# Editing a minibinder against an Rrf2 family transcriptional regulator

The surface this binder covers is mostly helical, with aromatic and aliphatic side chains among charged ones, and takes in the target's N-terminal segment and some loops. The target is an Rrf2 family transcriptional regulator from the Bacteroidota/Chlorobiota group. All structures and binding effects here come from a computer model, not from measurement.

Target sequence: MSVFFSRQCEYAIQSIIYLAQKKEGQLTTIKEISSHLKIPFHFLGKIFQKLSRKKLLRSMKGVSGGFCLAKPADEIVLMDIILAVDGPDVMNLCVLGYKECSKTEPCPMHDEWKETKETFFASLNRKNIRAIGKNMKKEGYVGT

The 63-residue starting binder, our initial lead: PDELEKFLIRVKRMLKQELTSRALKVFREMLEFLKKYIDNEMIDELLRMIDEKEEELRREENQ

Predicted structure:
Amino acid sequence: MSVFFSRQCEYAIQSIIYLAQKKEGQLTTIKEISSHLKIPFHFLGKIFQKLSRKKLLRSMKGVSGGFCLAKPADEIVLMDIILAVDGPDVMNLCVLGYKECSKTEPCPMHDEWKETKETFFASLNRKNIRAIGKNMKKEGYVGT
Amino acid sequence: PDELEKFLIRVKRMLKQELTSRALKVFREMLEFLKKYIDNEMIDELLRMIDEKEEELRREENQ
Repeated sequence: MSVFFSRQCEYAIQSIIYLAQKKEGQLTTIKEISSHLKIPFHFLGKIFQKLSRKKLLRSMKGVSGGFCLAKPADEIVLMDIILAVDGPDVMNLCVLGYKECSKTEPCPMHDEWKETKETFFASLNRKNIRAIGKNMKKEGYVGT
Repeated sequence: PDELEKFLIRVKRMLKQELTSRALKVFREMLEFLKKYIDNEMIDELLRMIDEKEEELRREENQ
């Protein structure tokens, strides 16, 4: 079982970084995003509904419709996207696989894992999506 | 230190302890995720430490 991040969450991050490269308010279709990022079309449909419900994307219906960011890319951090797609429960699971680890009888590593997990998620607030996208352009990852 | 550095230091400390194969897999997945979006040389160091620990576990299983 994957630890923290669904494949949907990774696709969401890639899609938002891609949209962050567009002109402010420019509407982009799921078909374009699917083709450019090589992400299955039906996955993006489900993901974008989640992101819209969490106010990370804005949509417009119709022939000229599509999606854009609902707020500036420099106001979106990785943790916003993870919470929108996978929800807050991802931060509460004990996934290290030690026997008898539970909330009532924690394993020897429970407290250390809790602190490690908390710093991991806090680190995901380090840079906004605009900053991440600029770095990835220099590396040739997105929107080259 | 910032939150990324705190995380990386904590992982390094935990890697000095006896860990299950699943715990190593968890840390690898977290580090590989960060490597996609954040540039930090300690990430590669920790991934190499995980490789060494996984090999140690494999040898112990084959005794």

Edited positions always belong to the binder.

## Asp2 to Phe, Phe33 to Ile, Lys36 to Gly

This variant underperforms the current lead in silico. N-terminal Asp2 gives up its salt bridge to target Arg126, and Lys36 in helix 2 gives up its own to target Glu10. Ile33 keeps target Phe5 and finds Phe120, but loses Ile13, Ile82 and Leu124. Any of these losses could be responsible.

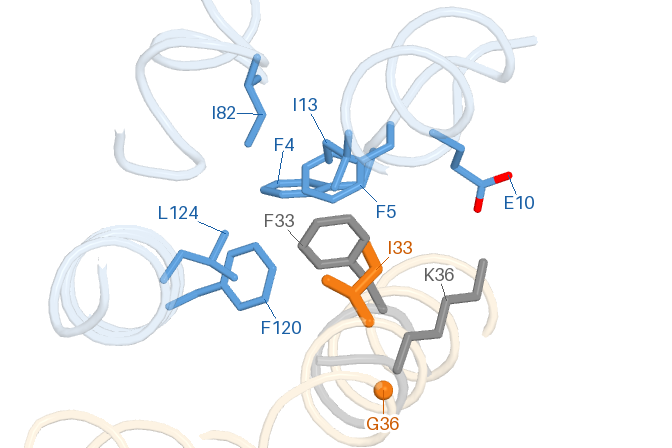
Phe33 to Ile and Lys36 to Gly near target Phe5, Glu10 and Ile13, with old side chains gray, new ones orange and target residues blue. These views use one predicted model apiece and draw its polar contacts as dashes; some don't hold up in repeat predictions, and the text doesn't count them.

## Phe33 to His, Tyr37 to Ile

By the model, this pair makes binding less likely. His33 hydrogen-bonds to target Glu10 but keeps only Phe5 of its nonpolar partners. One turn along helix 2, Ile37 picks up target Leu124 while losing Ile13, Ile17 and Met136. Smaller or more polar side chains probably cover this hydrophobic patch poorly.

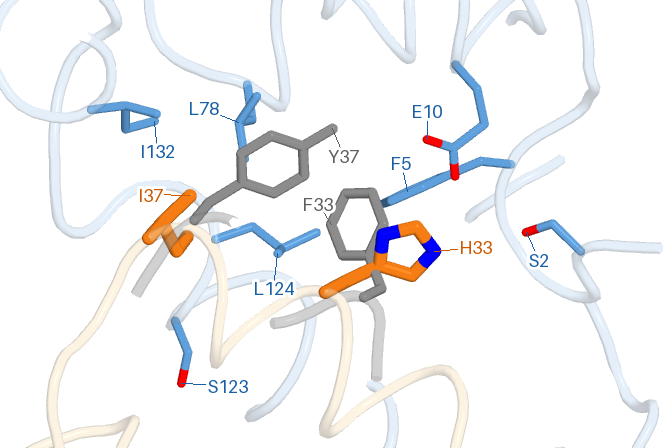
Phe33 to His and Tyr37 to Ile near target Phe5, Glu10, Leu78 and Ile132.

## Ile38 to Met

Met38 outperforms the starting design in silico and becomes the current lead. In the loop after helix 2, Ile38 grazes target Ser123 and Arg126, whereas Met lightly brushes Leu78, Ser123, Leu124 and Lys127. An unbranched, flexible chain may reach the leucines more easily, though such faint contacts explain little.

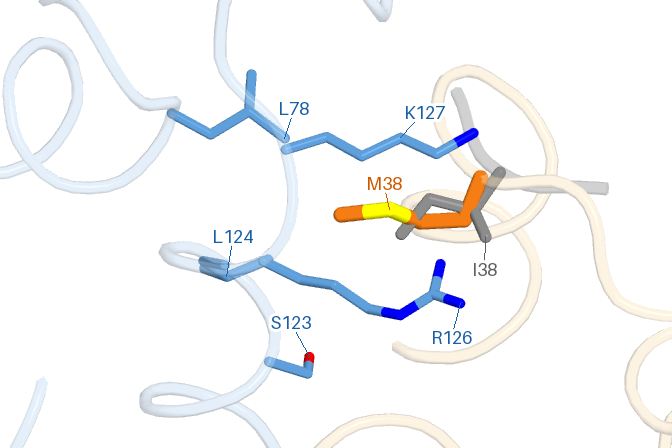
Ile38 to Met near target Leu78, Ser123, Leu124 and Lys127.

## Arg22 to Met, Phe33 to His, Met38 to Gln

The variant is far less likely to bind, by the model, which cannot place it reliably. In the current lead, Arg22 of helix 2 skims the target loop around Val95, while Phe33 lies against target Phe5, Ile13 and Leu124. Added polarity at 33 and 38 may hurt, but there are no new contacts to judge from.

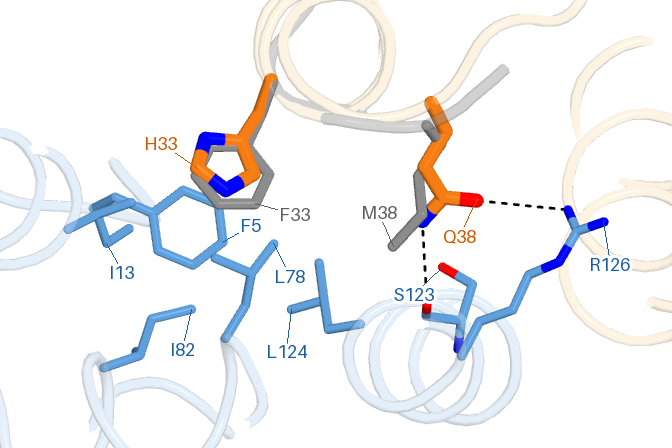
Phe33 to His and Met38 to Gln, with target Phe5, Ile13, Leu78 and Leu124.

## Glu3 to Arg, Arg22 to Trp, Phe33 to Trp

In silico, this combination underperforms by a wide margin. Arg3 in helix 1 keeps target Ala122 and Ser123, and Trp22 engages Val95 and Leu96. Trp33 adds target Leu78, Ile82 and a hydrogen bond to Glu10, although binder Val26 loses target Trp113. The contacts don't explain so large a drop, and touching more residues need not mean a better fit.

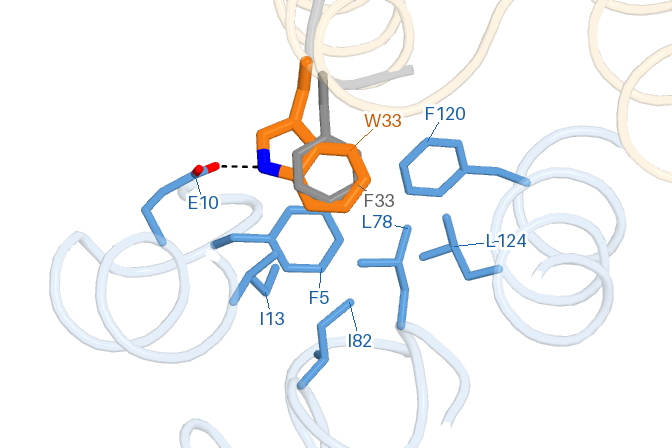
Phe33 to Trp among target Phe5, Glu10, Ile13, Leu78 and Leu124.

## Leu4 to Asp, Lys25 to Val, Glu29 to Thr

The model rates binding about as likely as before. In helix 1, Asp4 trades nonpolar contact for a hydrogen bond to target Ser123 and a salt bridge to Lys127. In helix 2, neither residue at 25 holds a contact, and the shorter Thr29 loses the hydrogen bond to the backbone of target Val3. Gains and losses may cancel, and the current lead stays.

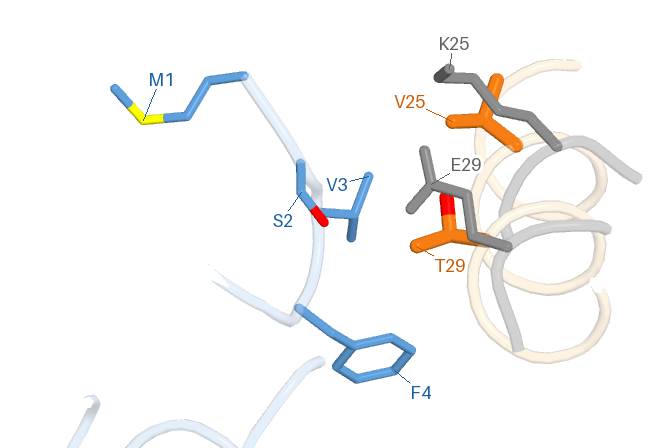
Lys25 to Val and Glu29 to Thr beside target Ser2, Val3 and Phe4.

## Asp2 to Asn, Lys6 to Met, Lys36 to Arg

Together these outperform the current lead in silico, and all are carried forward. Asn2 rests against target Arg126, whose salt bridge passes to binder Glu3. Met6 in helix 1 only grazes target Thr119. Arg36 preserves the salt bridge to target Glu10, which its broad guanidinium group may suit, but no edit can be credited alone.

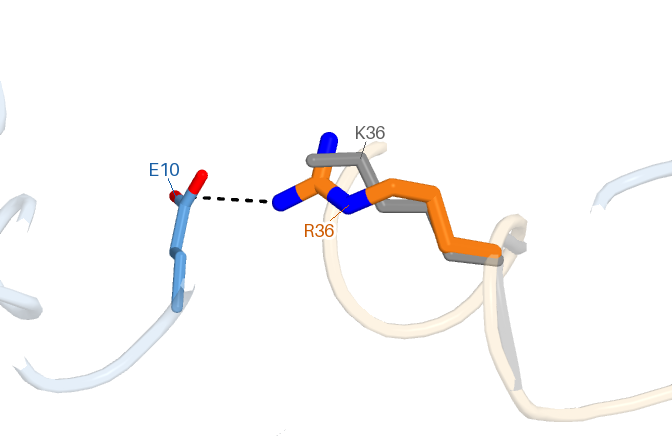
Lys36 to Arg beside target Glu10.

## Met30 to Tyr, Tyr37 to Ile

Binding becomes much less likely, by the model. In mid-helix 2, Tyr30 keeps target Phe4, Trp113 and Phe120 and adds Val3. Ile37 retains target Ile132 and Met136 but loses Ile13, Ile17 and Leu78. As with the earlier Ile37, lost reach is a plausible cause, though a rigid ring at 30 could also crowd the target's aromatics.

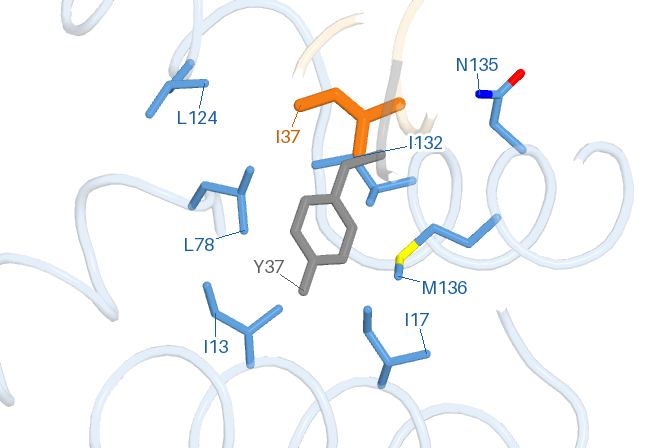
Tyr37 to Ile near target Ile13, Ile17, Leu78, Ile132 and Met136.

## Leu4 to Gln, Asp39 to Pro

The model finds this variant more likely to bind, so it becomes the current lead. Gln4 only brushes target Ser123, which Leu4 lay against, along with Arg126. In the loop after helix 2, Pro39 removes a negative charge close to target Glu139, and binder Met38 settles against target Lys127. Less repulsion or a stiffer loop may help, though Gln4 could contribute too.

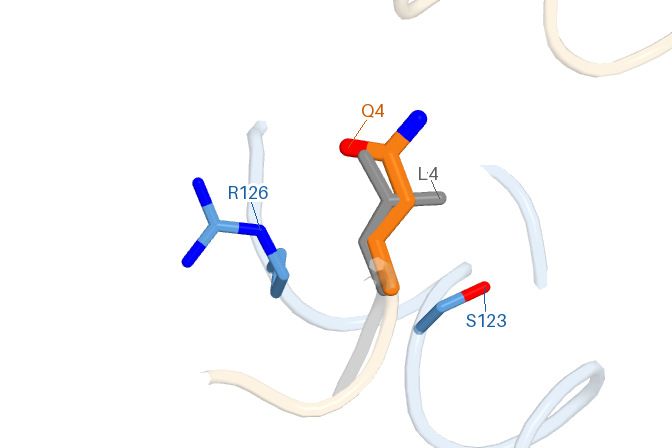
Leu4 to Gln near target Ser123 and Arg126.

## Glu3 to Pro

In silico performance is essentially unchanged, and the edit is not kept. Pro3 retains target Ala122 and Ser123 but drops Arg126. Proline is often tolerated at the start of a helix, and the acid appears dispensable here.

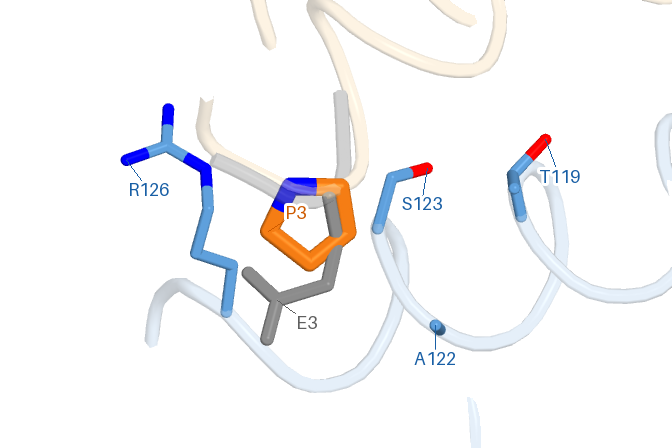
Glu3 to Pro near target Ala122, Ser123 and Arg126.

## Lys25 to Met

This variant ties with the current lead in silico, so Lys25 stays. Met25 reaches target Val3, where Lys had no lasting partner, but neighboring binder Val26 loses target Trp113. One nonpolar contact may simply offset the other.

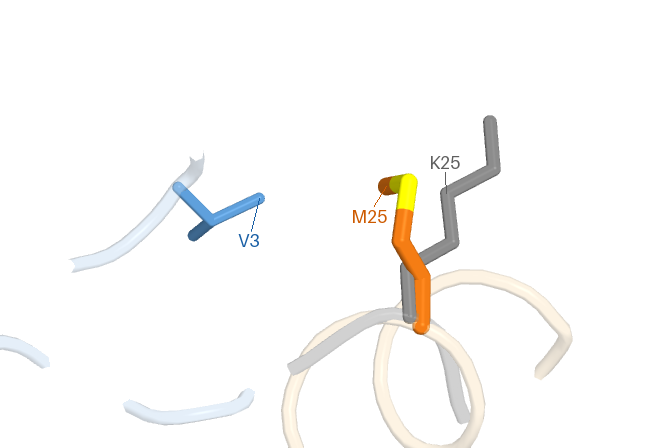
Lys25 to Met beside target Val3.

## Phe7 to His, Arg13 to Met, Glu29 to Gln

These edits leave the binder less likely to bind, by the model. In helix 1, His7 keeps target Thr116, Thr119 and Phe120 and adds hydrogen bonds, while Met13 loses a faint contact with Glu112. Gln29 gives up hydrogen bonds to target Ser2 and the Phe4 backbone, gaining the Met1 backbone. Burying a polar ring at 7 may be costly, but that edit isn't isolated.

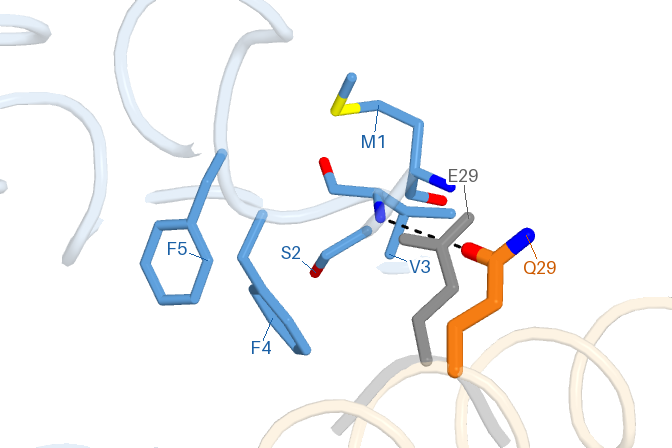
Glu29 to Gln beside target Met1, Ser2, Val3 and Phe4.

## Phe27 to Leu, Glu41 to Pro

The model sees no real difference, and neither edit is kept. Leu27 in helix 2 makes only glancing contact with target Trp113, which Phe27 leaned against. Position 41 in helix 3 has no lasting target contact either way. New salt bridges from binder Arg10 and Arg13 to target Glu112 may compensate for the smaller side chain.

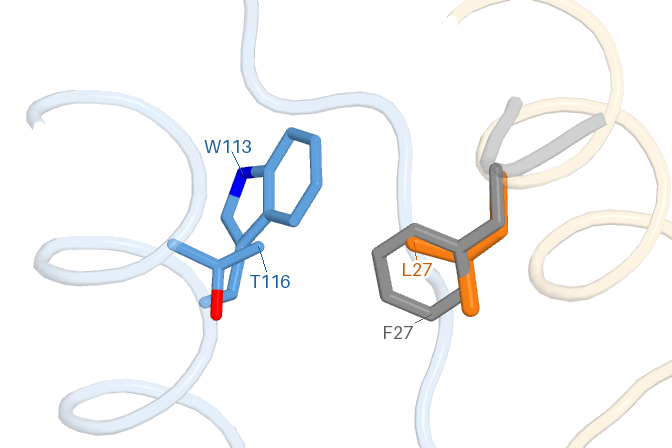
Phe27 to Leu near target Trp113 and Thr116.

## Phe7 to Arg, Glu29 to Asn, Tyr37 to Trp

This variant underperforms severely in silico, and the model finds no trustworthy binding arrangement. Arg7 puts a charge where Phe met target Phe120, and Asn29 shortens a side chain that hydrogen-bonded to the target's N-terminal segment. Trp37 replaces a tyrosine that spanned the hydrophobic patch and hydrogen-bonded to target Glu10. Which change matters most is unknown.

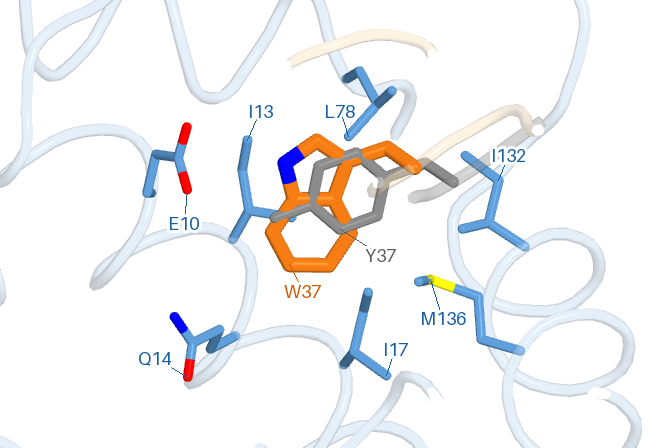
Tyr37 to Trp, with target Glu10, Ile13, Ile17, Leu78 and Met136.

## Arg10 to Gln, Leu19 to Glu, Met38 to Glu

Here the model makes binding less likely. Gln10 in helix 1 keeps target Thr116 but loses Glu115. In the loop before helix 2, Glu19 meets target Met109 as binder Gln17 lets go of it. Glu38 gains a salt bridge to target Arg126 but loses Leu78. As with Gln38, a polar side chain may be a poor match there, though the other edits could share the blame.

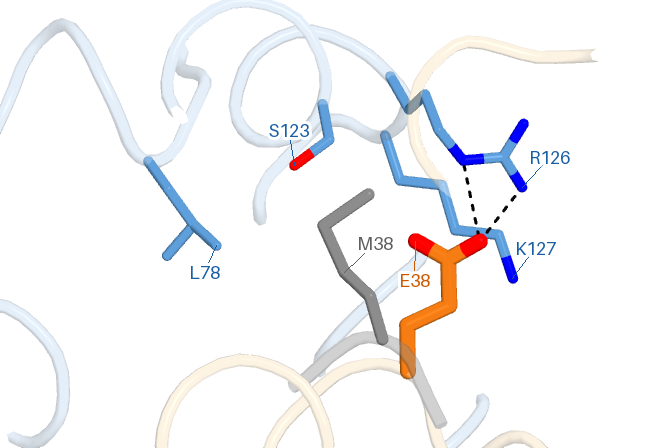
Met38 to Glu near target Leu78, Arg126 and Lys127.

## Gln4 to Ser, Phe27 to Trp

The pair falls far below the current lead in silico. Ser4 hydrogen-bonds to target Arg126, which binder Glu3 no longer touches, and Trp27 meets target Trp113 just as Phe did. The contacts don't account for the size of the drop, though the larger indole may be hard to accommodate.

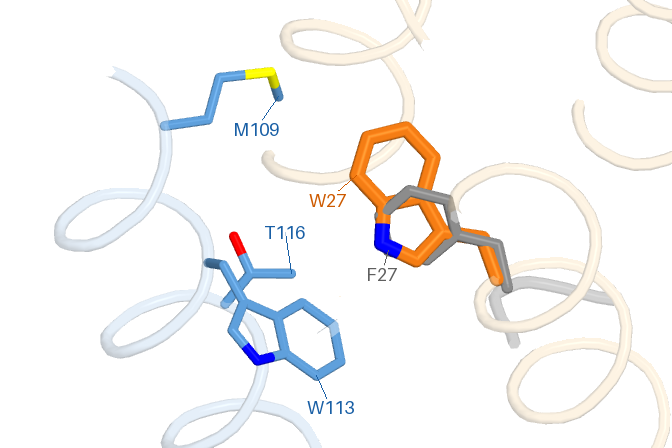
Phe27 to Trp near target Met109, Trp113 and Thr116.

## The final design and what the target wants

The best design carries Asp2 to Asn, Leu4 to Gln, Lys6 to Met, Lys36 to Arg, Ile38 to Met and Asp39 to Pro. By the model, it is far more likely to bind than the start, and its interface is confidently predicted.

Final sequence: PNEQEMFLIRVKRMLKQELTSRALKVFREMLEFLKRYMPNEMIDELLRMIDEKEEELRREENQ

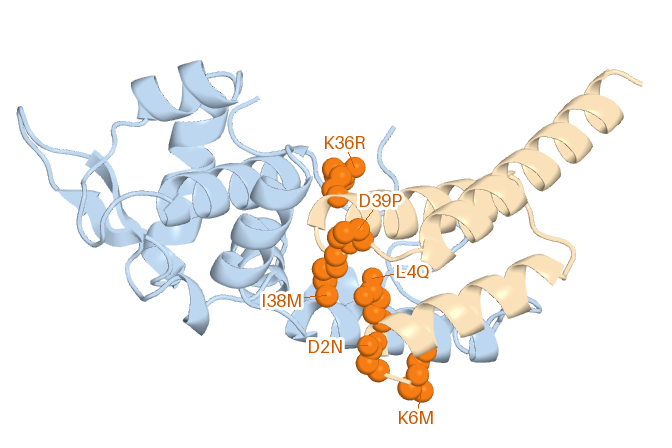
The final complex, with the target pale blue, the binder pale orange and side chains that differ from the start as orange spheres.

The predictions favor keeping the binder's hydrophobic face. Phe7, Met14, Val26, Phe27, Met30 and Leu34 cover the target surface around Phe4, Trp113, Thr116 and Phe120. Binder Phe33 and Tyr37 cover target Phe5, Ile13, Ile17, Leu78, Leu124, Ile132 and Met136. Every variant replacing Phe7, Phe33 or Tyr37 underperforms, though always with other edits alongside.

Around that face, the model favors a positive residue at 36 for target Glu10 and a flexible nonpolar one at 38, where Met is the only gain isolated to one edit. Glu29 hydrogen-bonds to the target's N-terminal segment, although a variant with Thr there holds level, and a neutral residue at 39 seems preferable near target Glu139.

The predictions argue against polar replacements at 7, 33 and 38, shrinking 33 or 37, and larger rings at 27, 30, 33 or 37, even when a swap brings an extra hydrogen bond.